The target is the bacterial Killer protein.

Target sequence: MSIRSFASKATETLFRTGRHKDFSGIAKVAVRKLDMLEAATVLQDLRSPPANHLEALKGDRAGQHSIRINDQFRICFIWGSSGPEQVEIVDYH

Starting antibody Fv, numbered sequentially along each chain: VH: EVQLVQSGAEVKKPGASVKVSCKASGYIFKRLVIHWVRQAPGQGLEWIGGILPGKGDIYYRRKFQGRVTMTADTSTSTVYMELSSLRSEDTAVYYCARPPDSPDDDSTYFAYWGQGTLVTVSS VL: DVQVTQSPSSLSASVGDRVTITCRSSQSSPLSDRSRDLSWYLHKPGKAPQLLIYDASNRASGVPDRFSGSGSGTDFTLTISSLQPEDFATYYCLQYFLSIYTFGQGTKVEIK

The predicted pose of the binder on its target:
Amino acid sequence: MSIRSFASKATETLFRTGRHKDFSGIAKVAVRKLDMLEAATVLQDLRSPPANHLEALKGDRAGQHSIRINDQFRICFIWGSSGPEQVEIVDYH
Amino acid sequence: EVQLVQSGAEVKKPGASVKVSCKASGYIFKRLVIHWVRQAPGQGLEWIGGILPGKGDIYYRRKFQGRVTMTADTSTSTVYMELSSLRSEDTAVYYCARPPDSPDDDSTYFAYWGQGTLVTVSS
Amino acid sequence: DVQVTQSPSSLSASVGDRVTITCRSSQSSPLSDRSRDLSWYLHKPGKAPQLLIYDASNRASGVPDRFSGSGSGTDFTLTISSLQPEDFATYYCLQYFLSIYTFGQGTKVEIK
């Protein structure tokens, strides 16, 4: 299901162009994970690959999920009825 | 150095189950996915699925869903693949494999391989 | 399901020959145009597969310069510039697409 919205302009720019200065070191992997979000039809599709560490978030991000890019970065999103919403690369260091 | 050491050859009858182990060393076991790949006689390589040890998610290729179970034992740094309801076409060499060390968790290719485990299913 | 087809299925060659193997994916998508998620492996009977090329064109550590890879999207090529005795083996491409790993059927390179 197509991504419906982004929570950051930097994340949207990376997805649409394949590049952004804030993400130069992770751009290839981040775009691959964003493409997974774009293509997913059910939330469970995102359990693959296992390194995604699909996780329901708590606290300030309750109602969101994340998939992992590396030890430092994750992609956070809301799984909406029409597709992923509020998609954002987040520094979890 | 990274090593993946697999359990020995197995001979099974149709309908039985087999459990193959893969002991990992030389890296942080919980960090990287271990994949399973097989090759039946006269056939090419076929990906079965993967497991991220610990709390990681598990994914099986749809063809194997319902017959394959993957588990991990973090205390021994060992993953297991169990295939049930065995048929003669499950006769193959089974490999465990691991992606490269990468800060980006790149899991699109397999850098390290176990030695292989022959599983023979015969009546 | 993505299908990955290698060409040729087998070939006979002599030491010193230039060998070219192609890998084609049935998946054709605007999203896949960015992808170079294809790797090449060498496999000999009784041994584990060995990674040769990752990300379409990068040689793995310790892989000789005679091996090179190219391509993107749906069409990829492995080239061995001057075949050596140890290069007689079966070669596989592996495509990653949206969490699915798909091997080509293999190309057997035999001594002429």

All structures and outcomes here are computed predictions, and none has been confirmed by experiment.

If VH I58S is made, binding to the target is likely to be much better. Ile58, in CDR-H2, only grazes target Pro50, and the serine has no steady contact at all. VL Tyr96 also loses its contact with target Met36. A small polar residue may suit the loop better, but the contacts do not explain the gain. The mutation enters the baseline, the design on which each next step is built.

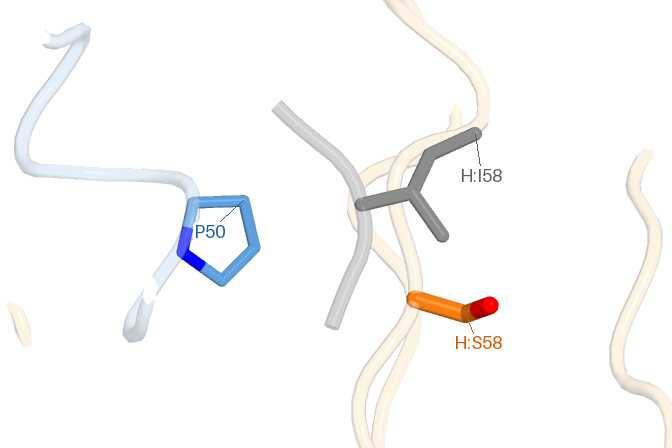
VH I58S beside target Pro50, with the old side chain in gray, the new one in orange and the target in blue. Each close-up shows one of several predicted models, with close polar atoms joined by dashes; the text follows the consensus of the predictions, so the two can differ.

When VL S99L is modeled, the complex is strongly destabilized. Ser99, in CDR-L3, rests against target Pro49, and leucine does the same. The extra bulk may be hard to accommodate, although the unchanged contact does not establish a cause. The baseline keeps serine.

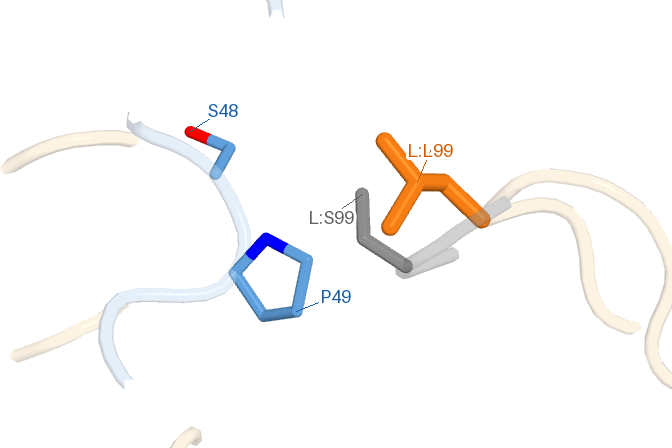
VL S99L with target Ser48 and Pro49.

For VH V33I, the prediction is enhanced binding. Valine at this CDR-H1 position only just reaches target Pro50, whereas isoleucine, one carbon larger, sits against it. A proline ring offers a nonpolar surface, so closer hydrophobic contact is a plausible source of the gain. Ile33 joins Ser58 in the baseline VH.

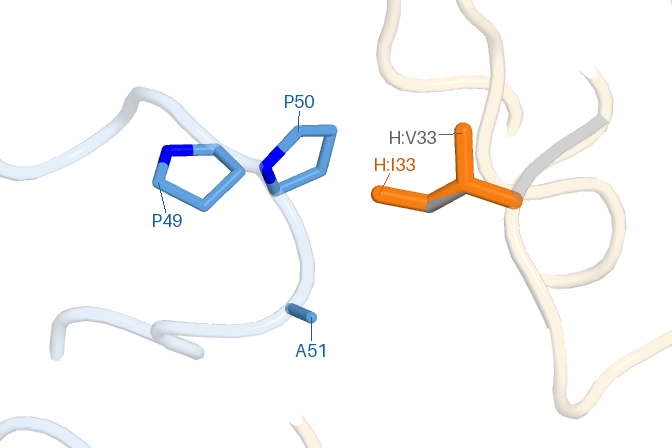
VH V33I with target Pro49, Pro50 and Ala51.

If VL D37Y were made, binding would probably be compromised. Asp37, in CDR-L1, forms a salt bridge with target Arg32, while tyrosine merely lies against that arginine. VH Asp106 gains a backbone hydrogen bond with target Arg32 and a salt bridge with target Lys33, but these do not compensate. Either the lost charge or the added bulk could be responsible, and the baseline is unchanged.

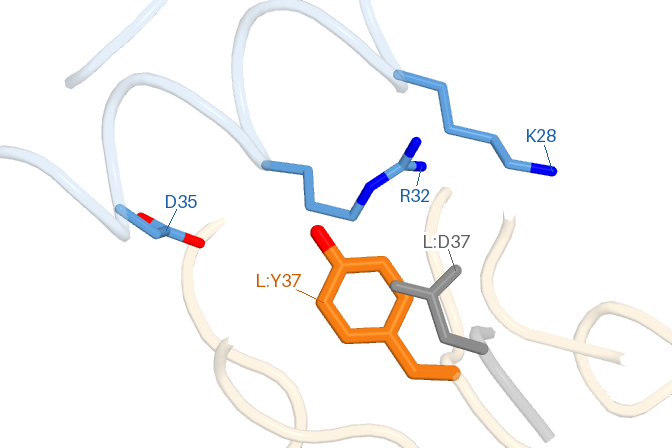
VL D37Y with target Lys28, Arg32 and Asp35.

If VL S99V is made, binding is likely to be poorer. Valine keeps the contact with target Pro49 and adds one with Met36, and VH Asp106 gains a salt bridge with target Lys33. However, VL Leu98 loses target Met36 and VH Ile33 loses target Pro50. As with leucine, a larger nonpolar side chain seems to fit badly here, so Ser99 stays.

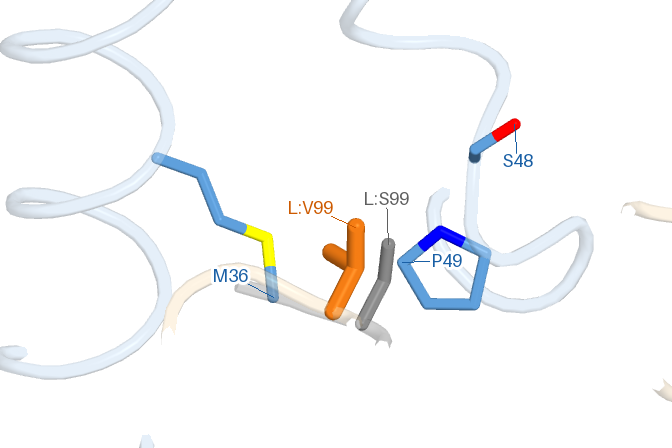
VL S99V with target Met36, Ser48 and Pro49.

When VL S32L is modeled, the complex is stabilized. Neither residue makes steady contact with the target from this CDR-L1 position. Nearby, VL Arg34 gains a hydrogen bond to the backbone of target Phe15, while VH Lys55 loses one to target His53. The benefit appears indirect, perhaps arising from how the loop presents Arg34. VL Leu32 is carried into the baseline.

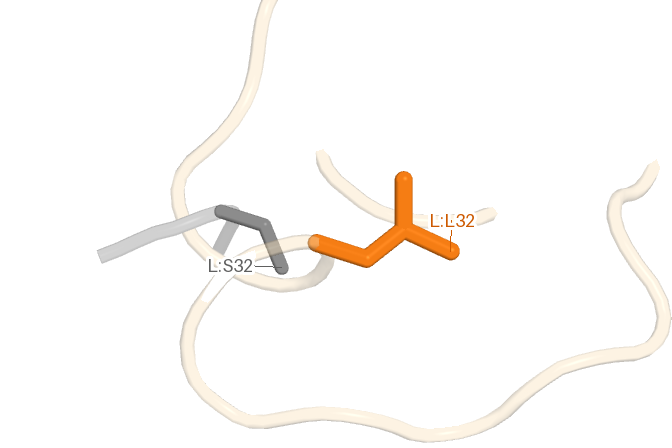
VL S32L, with no target residue close enough to be drawn.

The prediction for VH D106W is sharply reduced binding. Asp106, in CDR-H3, forms a salt bridge with target Arg32 and leans on Lys33. Tryptophan touches both, and target Val29 too, but cannot pair with a positive charge. VH Asp105 also loses its backbone hydrogen bond with target Ile69, and VL Tyr96 loses target Arg32, although VH Arg31 gains a salt bridge with target Asp71. This basic patch seems better served by a small acid than by a broad ring, and Asp106 is retained.

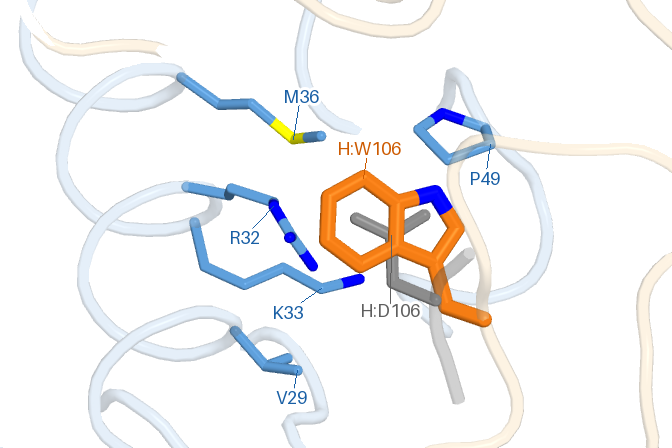
VH D106W with target Val29, Arg32, Lys33, Met36 and Pro49.

If VH D57I were made, binding would probably be weakened. Both residues touch target Pro50 from CDR-H2, so the differences lie elsewhere. VH Ile33 loses that proline, and the hydrogen bonds from VH Asp104 to target Asn70 and from VH Asp105 to target Ile69 disappear, while VH Asp106 gains a contact with target Ala51. The branched side chain may shift how VH sits on the target. The mutation is dropped.

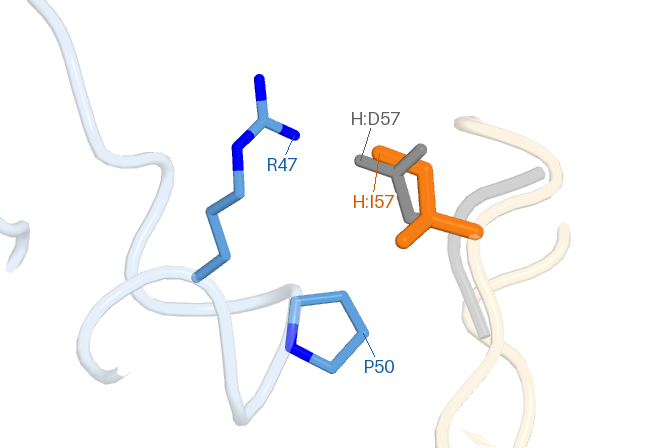
VH D57I with target Arg47 and Pro50.

If VH D57E is made, binding is likely to be comparable. Glutamate preserves both the charge and the contact with target Pro50. VH Ile33 again loses the proline, so that loss alone is unlikely to explain the previous step, and this time the CDR-H3 hydrogen bonds survive. The position appears to prefer an acidic, or at least polar, residue. The baseline keeps Asp57.

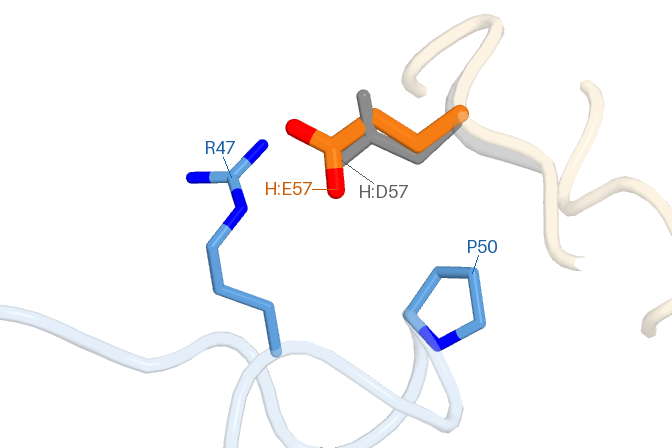
VH D57E with target Arg47 and Pro50.

When VL L31I is modeled, the stability of the complex is essentially unaffected. Leu31, in CDR-L1, lies against Asp35 and Glu38 on a target helix. Isoleucine keeps only Asp35, and VH Arg31 gains a salt bridge with target Asp71. Either aliphatic shape seems adequate, and leucine remains.

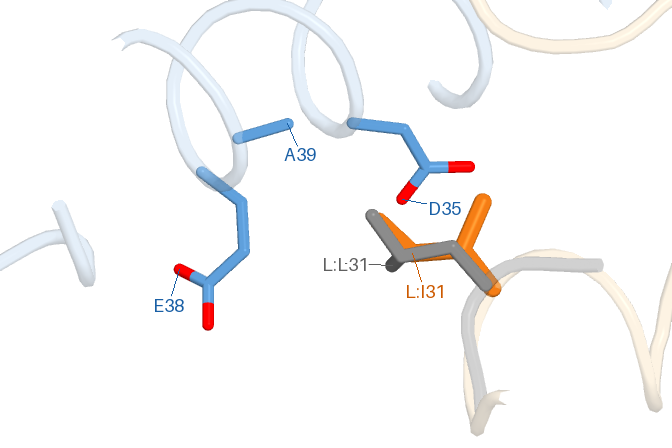
VL L31I with target Asp35, Glu38 and Ala39.

For VH T108Y, the prediction is greatly reduced binding. Threonine and tyrosine both contact target Arg32 from CDR-H3, but the surroundings rearrange. VH Asp104 and Asp105 lose their hydrogen bonds with target Asn70 and Ile69, and VL Leu32 replaces VL Leu31 against target Asp35. New contacts from VH Arg31 to target Asp71 and from VL Arg34 to target Val31 do not offset this. The large ring probably displaces CDR-H3, and Thr108 stays.

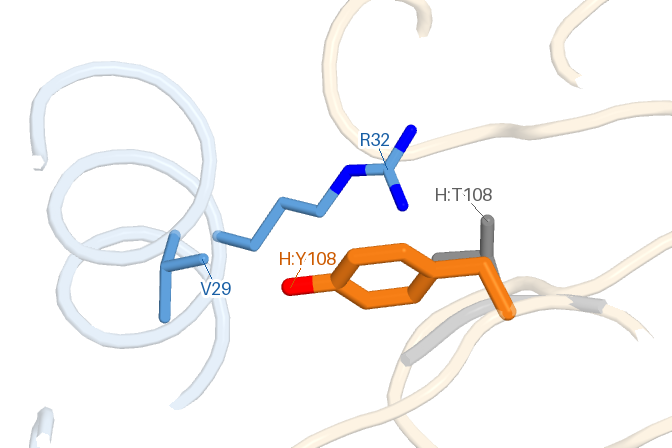
VH T108Y with target Val29 and Arg32.

If VH Y59F were made, binding would probably be much the same. Tyr59, in CDR-H2, covers target Ser48, Pro49 and Pro50. Phenylalanine keeps both prolines, and VL Ser99 picks up target Ser48. This suggests that the ring matters more than its hydroxyl. The baseline retains tyrosine.

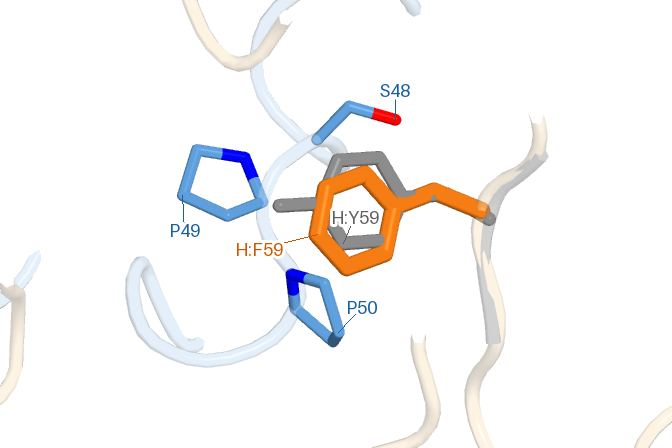
VH Y59F with target Ser48, Pro49 and Pro50.

If VL D37N is made, binding is likely to be similar. Asparagine gives up the salt bridge with target Arg32 and only brushes that residue. Since a neutral side chain of similar size is tolerated, the earlier penalty for tyrosine more probably reflects bulk than lost charge. VL Asp37 stays in the baseline.

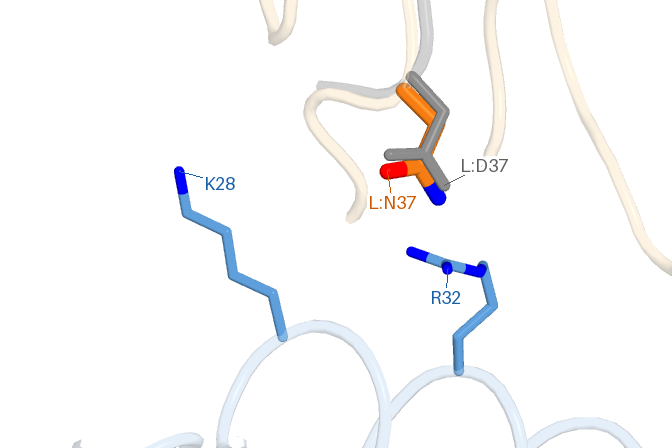
VL D37N with target Lys28 and Arg32.

When VL S99L is modeled on the present baseline, which now includes VH V33I and VL S32L, the complex is again strongly destabilized. Leucine reaches target Met36 and Ser48 as well as Pro49, VH Arg31 pairs with target Asp71, and VL Asp55 settles against target Lys28. Yet VH Ile33 loses target Pro50, and VH Asp105 loses its backbone bond with target Ile69. The added contacts seem to come at the expense of the wider fit, and serine is kept.

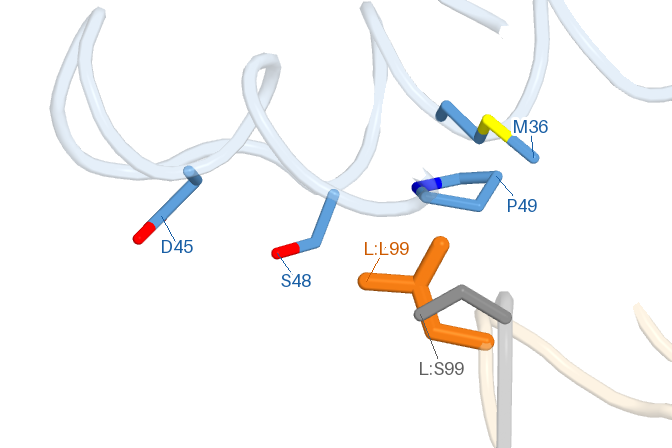
VL S99L with target Met36, Asp45, Ser48 and Pro49.

The prediction for VH I33M is little change in binding. Methionine lies against target Pro50 as isoleucine does, consistent with a need for a nonpolar side chain that reaches farther than valine. The baseline keeps Ile33.

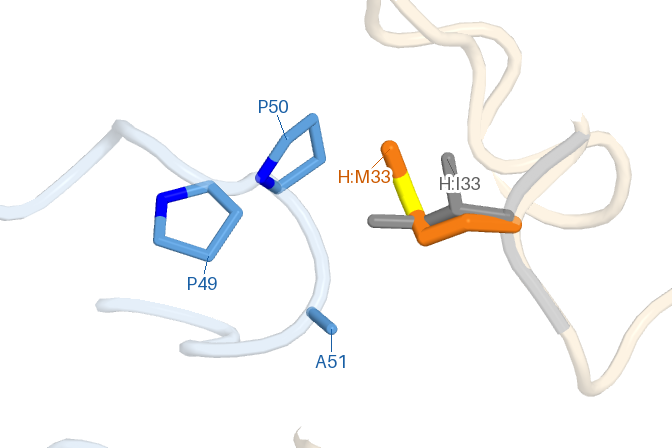
VH I33M with target Pro49, Pro50 and Ala51.

If VL R34I were made, binding would probably be compromised. Arg34, in CDR-L1, donates a hydrogen bond to the backbone of target Phe15 and forms a salt bridge with target Asp35. Isoleucine can do neither and touches target Val31 instead. VL Ser29 gains a hydrogen bond to target Asp35, but VL Leu31 loses target Glu38 and VH Asp104 loses its bond to target Asn70. Arginine's reach and polar tip appear important, and it is retained.

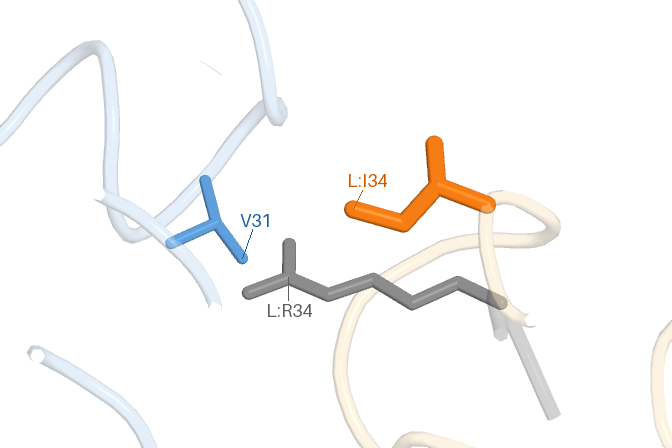
VL R34I with target Val31, the old binder laid onto the new pose.

If VH I33R is made, binding is likely to be far poorer. Ile33 rests on target Pro50, but the arginine variant cannot be placed reliably on the target, so its contacts cannot be interpreted. A long, charged side chain is plausibly a poor match for a site that accepts isoleucine and methionine. The mutation is not kept.

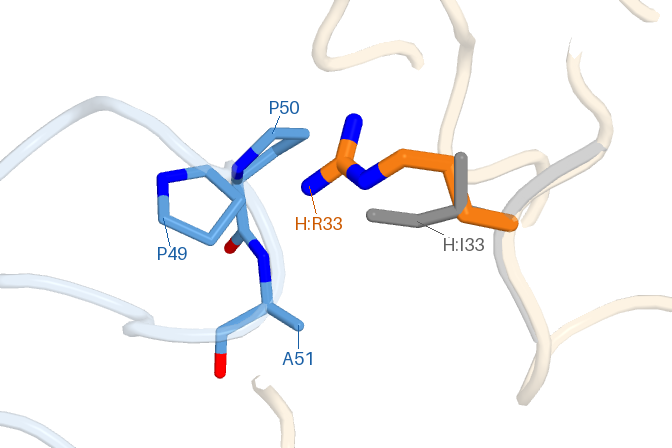
VH I33R with target Pro49, Pro50 and Ala51, the variant laid onto the earlier design's pose.

The best design of the series is therefore VH V33I + VH I58S + VL S32L. It is predicted to bind far better than the start, and its interface is modeled with confidence.

Final sequence: VH: EVQLVQSGAEVKKPGASVKVSCKASGYIFKRLIIHWVRQAPGQGLEWIGGILPGKGDSYYRRKFQGRVTMTADTSTSTVYMELSSLRSEDTAVYYCARPPDSPDDDSTYFAYWGQGTLVTVSS VL: DVQVTQSPSSLSASVGDRVTITCRSSQSSPLLDRSRDLSWYLHKPGKAPQLLIYDASNRASGVPDRFSGSGSGTDFTLTISSLQPEDFATYYCLQYFLSIYTFGQGTKVEIK

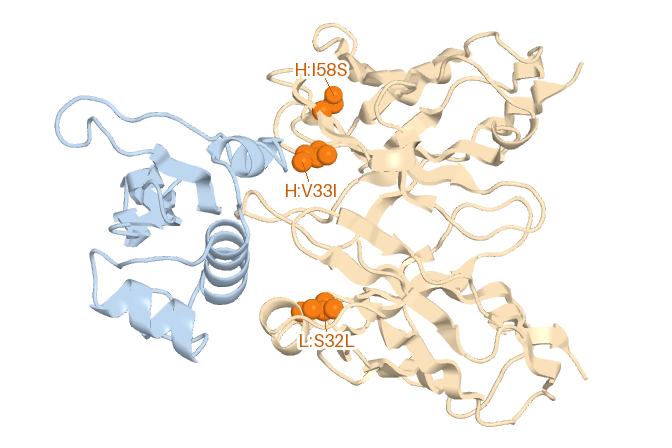
The final complex, with the target in pale blue, the binder in pale orange and the side chains that differ from the start as orange spheres.

The predictions favor a binder that covers target Pro49 and Pro50 with well-fitted nonpolar surface: isoleucine or methionine at VH 33, and tyrosine or phenylalanine at VH 59. Beside these, they favor aspartate or glutamate at VH 57 and a small serine at VL 99. Serine at VH 58 and leucine at VL 32 help without steady contact, presumably through their loops.

Along the target helix, the favored design pairs charges, with VH Asp106 against target Arg32 and VL Arg34 against target Asp35. Their neighbors are compact or aliphatic: threonine at VH 108, aspartate or asparagine at VL 37, and leucine or isoleucine at VL 31. The hydrogen bonds from VH Asp104 and Asp105 to target Asn70 and Ile69 also seem worth preserving, since several poorer variants lose one or both, although neither aspartate is mutated directly.

The predictions disfavor bulky aromatics at VH 106, VH 108 and VL 37 around target Arg32, larger nonpolar residues at VL 99, arginine at VH 33, and isoleucine in place of VH Asp57 or VL Arg34. A side chain that touches more of this target can still lower predicted affinity, so each mutation is best judged together with the contacts its neighbors lose.